Fitting an antibody to the strands of a YolD-like protein

The surface this antibody covers on the YolD-like protein from Secundilactobacillus consists mainly of beta strands and a short turn. The heavy chain (VH) lays its CDR-H3 loop along one strand, pairing backbone with backbone, while the light chain (VL) cups the turn. Every structure and outcome here is a computational prediction, not a measurement.

Target: MKNMLENAELTAIEAYQNNQVIEVDYQENAVTAKLTGLVNFVSDHDYFYLTRHGKVTQIHFQDVLNIDILHKKWWQLQLQTV

Starting antibody: VH: QVQLVQSGGEVKKPGASVKVSCKASGYSVRTIVLSWVRQAPGQGLEWMGWILMHNGAANYEQKFQGRVTMTTDTSTGTAYMELRSLTSDDTAVYYCARQPYVDLDGGGDKLKAVWGQGTTVTVSS VL: DIQLTQSPDSLAVSLGERATINCKSSQSLLNESRGKNLLAWYQQKPGQPPKLLIYWASNRASGVPDRFSGSGSGTDFTLTISSLQAEDVAVYYCQQLLNIPTTFGGGTKVDIK

Predicted structure:
Amino acid sequence: MKNMLENAELTAIEAYQNNQVIEVDYQENAVTAKLTGLVNFVSDHDYFYLTRHGKVTQIHFQDVLNIDILHKKWWQLQLQTV
Amino acid sequence: QVQLVQSGGEVKKPGASVKVSCKASGYSVRTIVLSWVRQAPGQGLEWMGWILMHNGAANYEQKFQGRVTMTTDTSTGTAYMELRSLTSDDTAVYYCARQPYVDLDGGGDKLKAVWGQGTTVTVSS
Amino acid sequence: DIQLTQSPDSLAVSLGERATINCKSSQSLLNESRGKNLLAWYQQKPGQPPKLLIYWASNRASGVPDRFSGSGSGTDFTLTISSLQAEDVAVYYCQQLLNIPTTFGGGTKVDIK
């Protein structure tokens, strides 16, 4: 639990600093959600913002189930839906 | 699509333990949250708890705290639920189910739910 | 914990007639940030696991016939079968997805009159 929260924060910071795309699985209420996007803000120990197609989603580190840095550029995400 | 296949039914005596398995297959299963739900004969659905496949973190319903242990084997994609100190009141069908989830990457909000076939546990003297 | 109370416990409805099932929550199921009521409806036939029918209180799951609809918000929700078919004989459950433990209603058995 503690190690997952710290790992999520470190991964979000790395992705933010390196402008890398991440894939996040997180808990929203009792539903699990998956979202891929760019980190555009990281708070101290609390949350980050994930941006995809102009929509900003706030994700709290305590709610992160898994977080992976992807080897994709942001523009590749814009193209993959077709 | 994720599929959940459970172990076969079991008959147990009071005081024994039972361990039910649930193998997840399909796409990547390491990020799956699995819940366990039981249903006594003629009764409704009772949520028992959930476990994160990738790290084994579990959250148990208060009624089962102390009698239930949920575990995972990430190398095989298998979750386990062990219920100890069985009584006849534990006779039920035990389901594993993927916690309802939504994939937001497509811009939609379509919720998906997947259930295993169920495992009948009968506790009789 | 959030309690869900379903009513009635059972009902009998003539083929082709409307069946109405209610689910009342002990607290609001509205997720204000998402703008959705976190309630699902399931159908369960004997010997089978539950099957998702309705999510977000009113959205039909894939492959669910149009005769099934969900409505309501906050604490009061309704599942409606507009024209009951023989294959709709089952037990129906609501489930809240707002808080853990994610609880179910007690179920409503639907039979043909």
């Amino acid at each position: 639990m503690k190690n997952m929260l710290e790992n999520a924060e470190l991964t979000a910071i790395e992705a933010y600093q390196n402008n890398q795309v991440i894939e996040v699985d997180y808990q929203e209420n009792a539903v699990t959600a998956k979202l891929t996007g760019l980190v555009n803000f990281v708070s101290d120990h609390d949350y980050f913002y994930l941006t995809r197609h102009g929509k900003v989603t706030q994700i709290h580190f305590q709610d992160v189930l898994n977080i992976d840095i992807l080897h994709k550029k942001w523009w590749q995400l814009q193209l993959q839906t077709v | 699509q994720v599929q959940l296949v459970q172990s076969g039914g079991e008959v147990k005596k009071p005081g024994a333990s039972v361990k039910v398995s649930c193998k997840a297959s399909g796409y990547s299963v390491r990020t799956i949250v699995l819940s366990w739900v039981r249903q006594a004969p003629g009764q409704g659905l009772e949520w028992m708890g959930w476990i994160l496949m990738h790290n084994g973190a579990a959250n148990y319903e208060q009624k089962f705290q102390g009698r239930v242990t949920m575990t995972t084997d990430t190398s095989t994609g298998t979750a386990y639920m062990e219920l100890r100190s069985l009584t006849s009141d534990d006779t039920a069908v035990y389901y594993c189910a993927r916690q309802p989830y939504v994939d937001l990457d497509g811009g939609g909000d379509k919720l998906k739910a997947v259930w295993g076939q169920g495992t009948t546990v009968t506790v009789s003297s | 914990d959030i309690q869900l109370t379903q009513s009635p416990d059972s009902l009998a409805v003539s083929l082709g007639e409307r069946a109405t099932i209610n689910c009342k929550s002990s607290q609001s199921l509205l997720n204000e940030s998402r703008g959705k009521n976190l309630l699902a409806w399931y159908q369960q036939k004997p010997g089978q696991p539950p099957k998702l029918l309705i999510y977000w209180a009113s959205n039909r799951a894939s492959g669910v016939p149009d005769r099934f609809s969900g409505s309501g918000s906050g604490t009061d929700f309704t599942l409606t079968i507009s024209s009951l078919q023989a294959e709709d004989v089952a037990v129906y459950y609501c489930q809240q997805l707002l808080n853990i433990p994610t609880t179910f209603g007690g179920g409503t058995k639907v039979d043909i009159k």

Numbering is sequential along each chain. Antibody residues are marked VH or VL, and unmarked residues belong to the target. Each mutant is built on, and compared with, the best design so far: the incumbent.

What happens with VH H54N and VL L97N? VH His54 hydrogen-bonds to the Leu65 backbone, while VL Leu97 pairs with the Ala30 backbone and rests against Val31. Predicted affinity rises, and this mutant becomes the incumbent. Both asparagines keep those hydrogen bonds, and although VL Asn97 gives up Val31, VH Gln99 gains a bond to Gln27. That may help, but neither replacement can be credited alone.

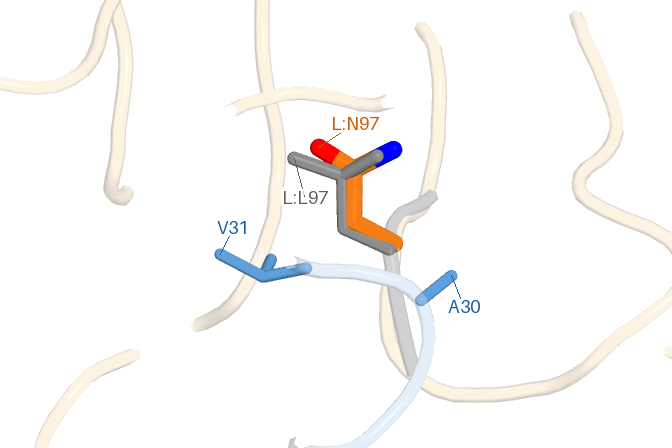
VL L97N beside Ala30 and Val31, with the old side chain gray, the new one orange and target residues blue. Here and below, any dashes link polar atoms that lie close in one sampled model; the text follows the consensus of the predictions, so the two can differ.

How do VH W50V and VH L104A fare? VH Trp50 touches Gln27, and VH Leu104 lies against Tyr26, Ala33 and Leu35 while bonding to the Lys34 backbone. The mutant ranks far lower. The antibody shifts pose, with VH Val50 meeting Trp74 and Leu79 and VH Ala104 making no lasting contact. Shrinking both side chains probably removes support for the original fit.

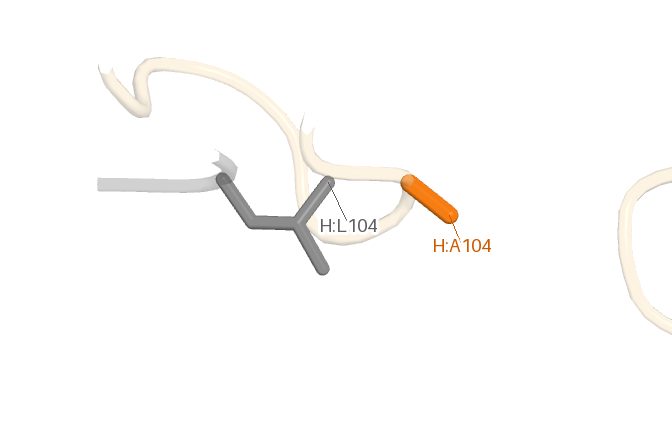
Close-up of VH L104A, with no target residues drawn.

What about two aromatics, VH N54F and VH D103Y? VH Asn54 bonds to the Leu65 backbone, and VH Asp103 forms a salt bridge with Lys34. Predicted affinity falls sharply. VH Phe54 reaches Met4 and Leu65, and VH Tyr103 leans on Lys34, but the hydrogen bond and both salt bridges to Lys34 disappear. The added packing seems poor compensation.

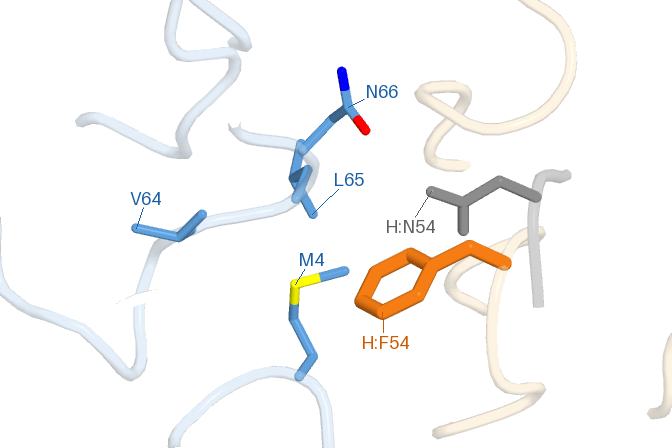
VH N54F with Met4, Val64, Leu65 and Asn66.

Where do VH L104R and VL N97L lead? VH Leu104 sits among Tyr26, Ala33 and Leu35, and VL Asn97 pairs with the Ala30 backbone. Predicted affinity stays about level, so the incumbent remains. VH Arg104 keeps the Lys34 backbone bond and forms a salt bridge with Glu28, which may offset its lost packing. VL Leu97 recovers Val31.

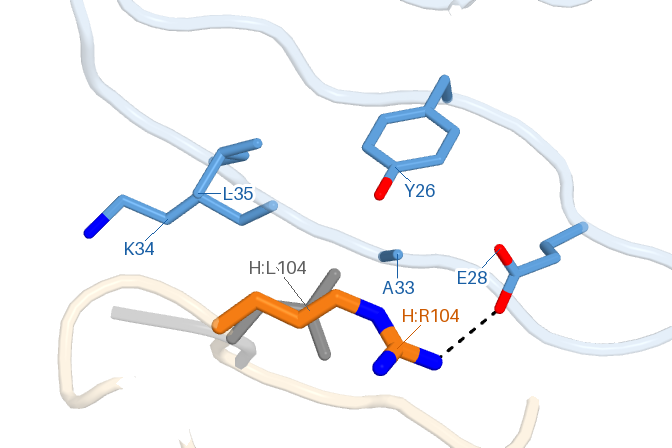
VH L104R with Tyr26, Glu28, Ala33, Lys34 and Leu35.

And VH L104F with the same VL N97L? The outgoing residues are again the leucine against Tyr26, Ala33 and Leu35 and the asparagine at Ala30. This mutant ranks lower. VH Phe104 contacts Ala33 and Leu35 but misses Tyr26. It appears less suitable than arginine in this setting, perhaps because it loses a contact without gaining a salt bridge.

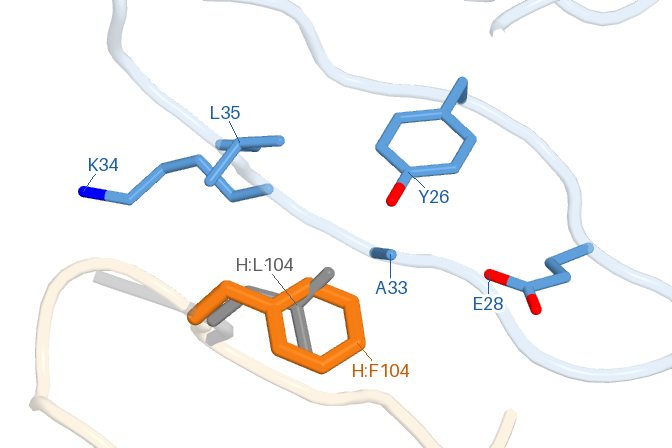
VH L104F with Tyr26, Glu28, Ala33, Lys34 and Leu35.

What comes of VH T31K, VH Q99L, VL R34S and VL N99Q? VH Thr31 touches Asp25 and Asn66, and VH Gln99 bonds to Gln27 and Thr32. VL Arg34 forms a salt bridge with Glu28, while VL Asn99 grazes Ala30. The combination is expected to reduce affinity greatly, and no reliable binding arrangement emerges. Leucine cannot make glutamine's side-chain hydrogen bonds, nor serine a salt bridge, though any of the four replacements could contribute.

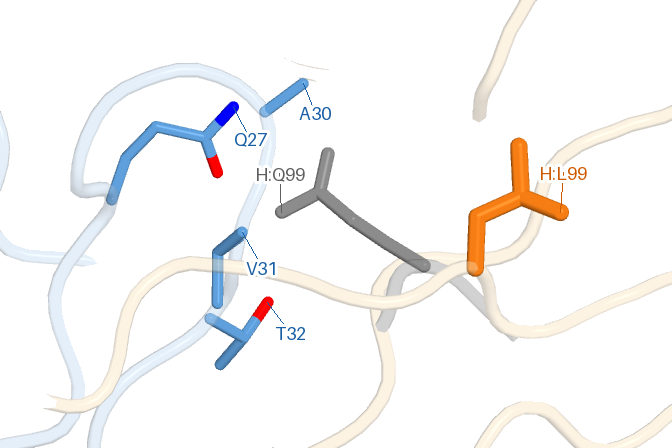
VH L104's loop neighbor replacement VH Q99L is shown with Gln27, Ala30, Val31 and Thr32.

How about VH T31H with VH L111R? VH Thr31 rests on Asp25 and Asn66, and VH Leu111 only brushes Val31. Predicted affinity decreases steeply. VH His31 adds a bond to Asn66, but VH Arg111 finds no steady partner. Elsewhere, VH Gln99 loses its Gln27 bond and VL Arg34 approaches the like-charged Lys55. These shifts hardly explain so large a drop.

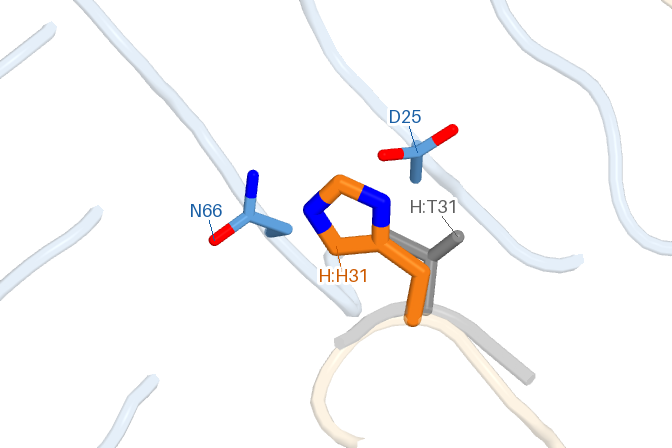
VH T31H with Asp25 and Asn66.

What do VH V102I and VH D105W do? VH Val102 pairs with the backbones of Thr32 and Lys34 and touches Ala33. VH Asp105 bonds to Thr36 and forms salt bridges with Lys34 and Arg52. The mutant ranks much lower, and its placement on the target is uncertain. Tryptophan plausibly overfills a site suited to a small polar group, although isoleucine might also disturb the strand pairing.

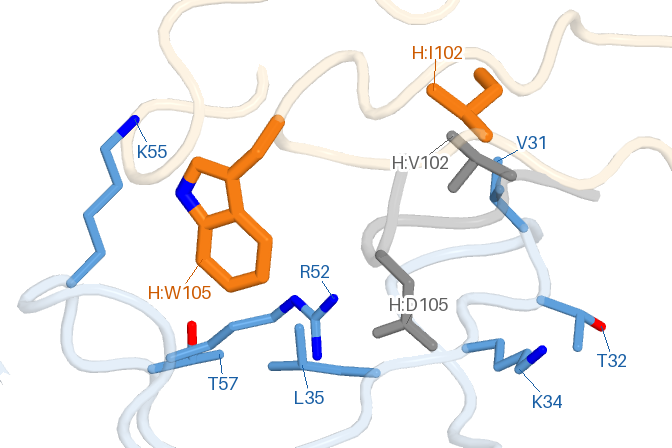
VH D105W and VH V102I overlaid with Thr32, Lys34, Leu35 and Arg52.

What follows from VH D105N and VL L98G? Besides its bonds to Lys34, Thr36 and Arg52, VH Asp105 sits near the like-charged Glu23. VL Leu98 bonds to Asn29 through its backbone. The ranking barely moves, and neither replacement is kept. VH Asn105 loses the salt bridges but hydrogen-bonds to Thr36 and Arg52 and avoids the repulsion, suggesting that charge is optional here. VL Gly98 retains the Asn29 bond, which needs no side chain.

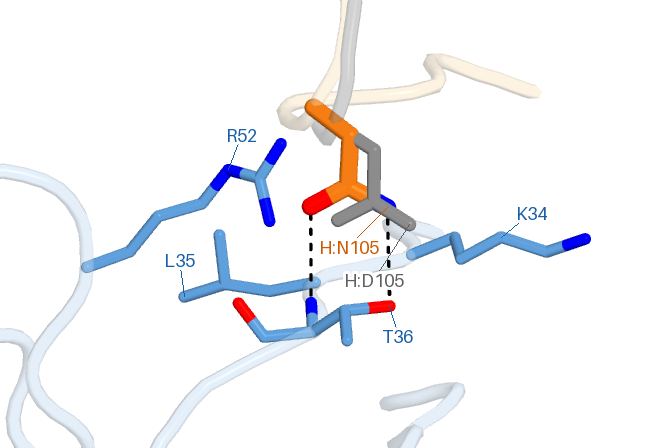
VH D105N with Lys34, Leu35, Thr36 and Arg52.

How does the set VH N54E, VH L104M, VL S33P and VL R34Q perform? VH Asn54 bonds to the Leu65 backbone, and VH Leu104 meets Tyr26, Ala33 and Leu35. VL Ser33 skims Glu28, the salt-bridge partner of VL Arg34. Predicted affinity falls a long way, and the model settles on no dependable complex. Glutamate's side chain cannot donate a hydrogen bond and proline may distort CDR-L1, but the cause is unresolved.

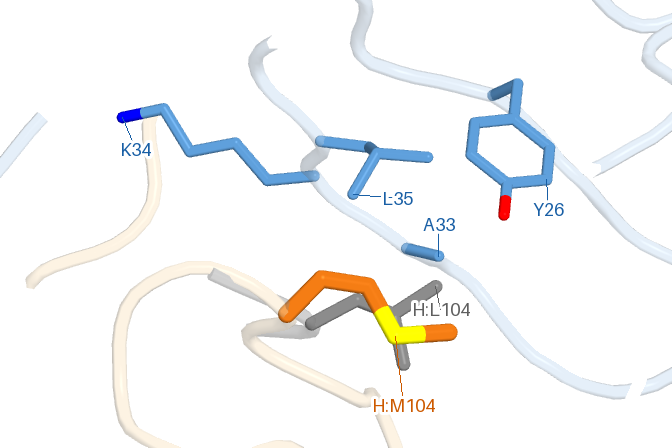
VH L104M with Tyr26, Ala33, Lys34 and Leu35.

What if VH L52R joins VH L104F, VH D105N and VL N97L? VH Leu52 touches only Leu65. VH Leu104 contacts Tyr26, Ala33 and Leu35, VH Asp105 engages Lys34, Thr36 and Arg52, and VL Asn97 pairs with Ala30. Predicted affinity increases, and all four replacements pass into the new incumbent. VH Arg52 keeps the Leu65 contact and adds bonds to Gln27 and the Gln62 backbone. VH Phe104 rests on Ala33, VH Asn105 bonds to Thr36 and the target's Arg52, and VL Leu97 touches Val31. Since the other three replacements appeared in mutants that brought no gain, the arginine is the likeliest contributor, though it is never tested alone.

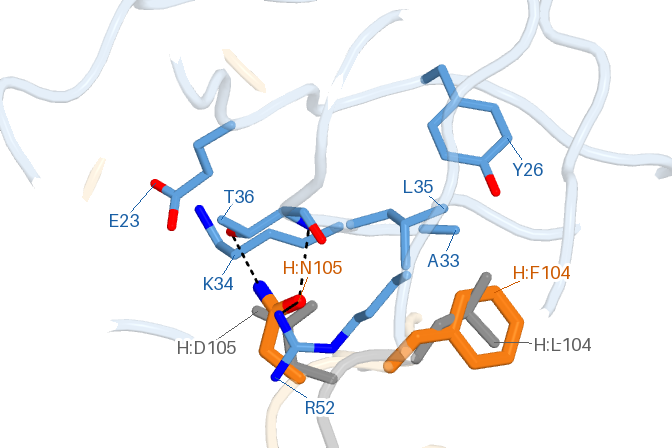
VH D105N and VH L104F with Ala33, Lys34, Leu35, Thr36 and the target's Arg52.

What results from VH W50Q, P100L, V102N and N105E? VH Trp50 lightly touches Gln27, VH Pro100 pairs with Thr32, VH Val102 pairs with Thr32 and Lys34, and VH Asn105 bonds to Thr36 and Arg52. This mutant ranks far below the incumbent. The Thr32 backbone bonds survive, but VH Asn102 releases Lys34 and VH Glu105 merely lies against that lysine. CDR-H3 seems to peel away from the strand's far end.

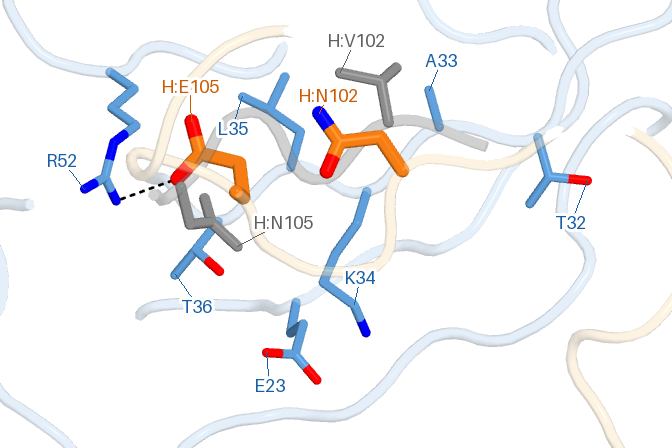
VH N105E and VH V102N with Thr32, Lys34, Thr36 and Arg52.

How do VL N31Y and VL R34W compare? VL Asn31 bonds to Asn29. VL Arg34 bonds to Tyr26 and Thr57 and bridges to Glu28, but sits near the positive Lys55. Predicted affinity is essentially unchanged, and the incumbent stays. VL Tyr31 bonds to Glu28 and contacts Asn29, while VL Trp34 covers Glu28 and Val31. New packing and relief of repulsion may balance the lost polar bonds.

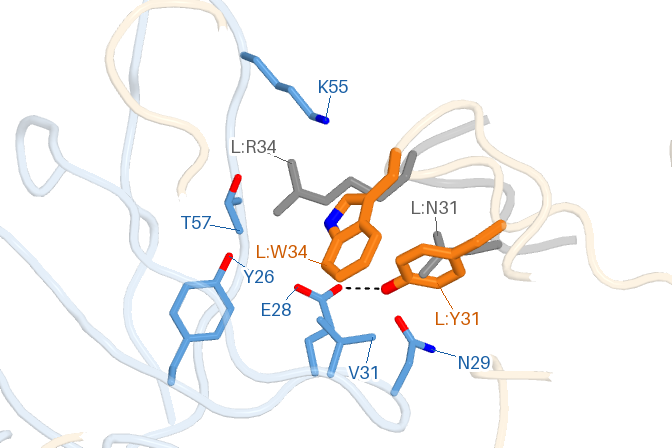
VL R34W and VL N31Y with Glu28, Asn29, Val31 and Lys55.

What about VH Q99Y with VL R34A, L97T and I100N? VH Gln99 bonds to Gln27 and Thr32, and VL Arg34 engages Tyr26, Glu28 and Thr57. VL Leu97 holds Ala30 and Val31, and VL Ile100 touches Ala30. A large fall in predicted affinity follows. VH Tyr99 keeps only an Ala30 contact, VL Ala34 loses touch, VL Thr97 drops its backbone bond and VL Asn100 moves to Asn29. The grip around the turn probably loosens at several points.

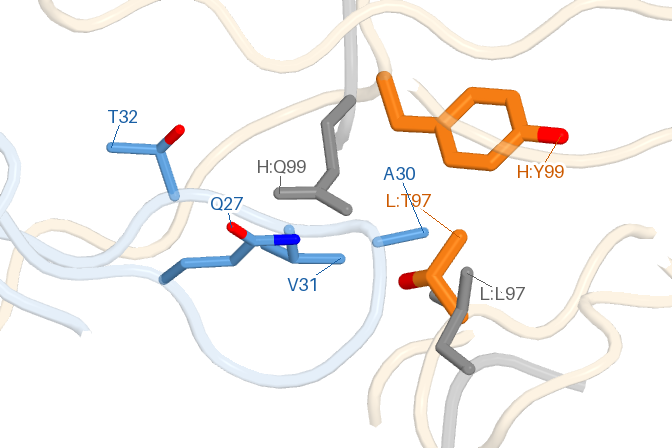
VH Q99Y and VL L97T with Gln27, Ala30, Val31 and Thr32.

Where do VH Y27K, VH Y101D, VL S33T and VL L97I land? VH Tyr27 has no regular target contact, and VH Tyr101 lies on Thr32 and Lys34. VL Ser33 bonds through its backbone to Lys55, and VL Leu97 holds Ala30 and Val31. The mutant ranks much lower. VH Lys27 stays clear of the target, VH Asp101 loses Lys34, VL Thr33 loses Lys55 and VL Ile97 loses Ala30. Like threonine, isoleucine branches near the backbone, which may hinder the Ala30 bond.

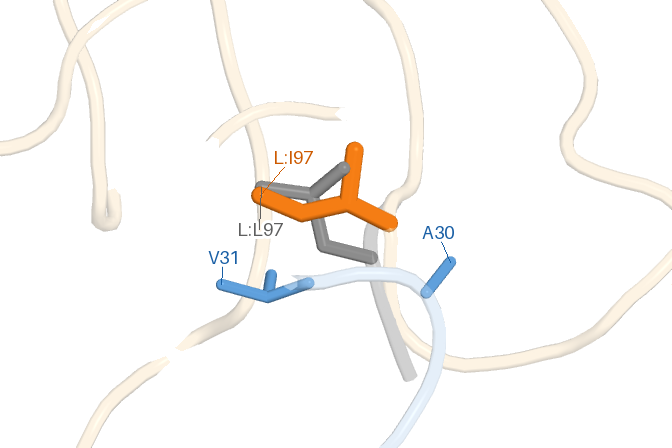
VL L97I with Ala30 and Val31.

The best design overall carries VH L52R, H54N, L104F and D105N, with VL back at its starting sequence. It ranks higher than the start, and its interface is predicted with confidence.

Final antibody: VH: QVQLVQSGGEVKKPGASVKVSCKASGYSVRTIVLSWVRQAPGQGLEWMGWIRMNNGAANYEQKFQGRVTMTTDTSTGTAYMELRSLTSDDTAVYYCARQPYVDFNGGGDKLKAVWGQGTTVTVSS VL: DIQLTQSPDSLAVSLGERATINCKSSQSLLNESRGKNLLAWYQQKPGQPPKLLIYWASNRASGVPDRFSGSGSGTDFTLTISSLQAEDVAVYYCQQLLNIPTTFGGGTKVDIK

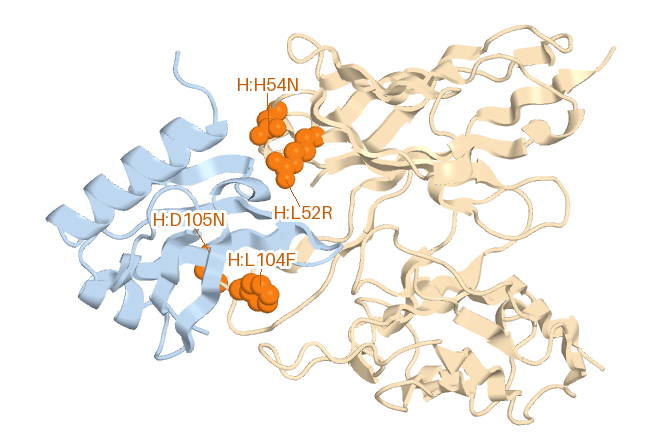
The final complex, with the target pale blue, the antibody pale orange and side chains that differ from the start as orange spheres.

The predictions favor an antibody that preserves backbone pairing, with VH Pro100, Val102 and Phe104 along Thr32 and Lys34, and VL Leu97 at Ala30. Around this core they favor hydrogen-bonding side chains: glutamine at VH 99 for Gln27 and Thr32, arginine at VH 52 for Gln27 and Gln62, asparagine at VH 54 for Leu65, and asparagine or aspartate at VH 105 for Thr36 and Arg52. VH 104 accepts several large side chains, depending on context, and VL 31 and 34 tolerate an aromatic pair.

The predictions disfavor shrinking VH 50 and 104 together, enlarging VH 105, branching near the backbone at VL 97, and trading the polar side chains at VH 54 or 99 for hydrophobic bulk. Each warning comes from combined replacements, so none is established for a single position.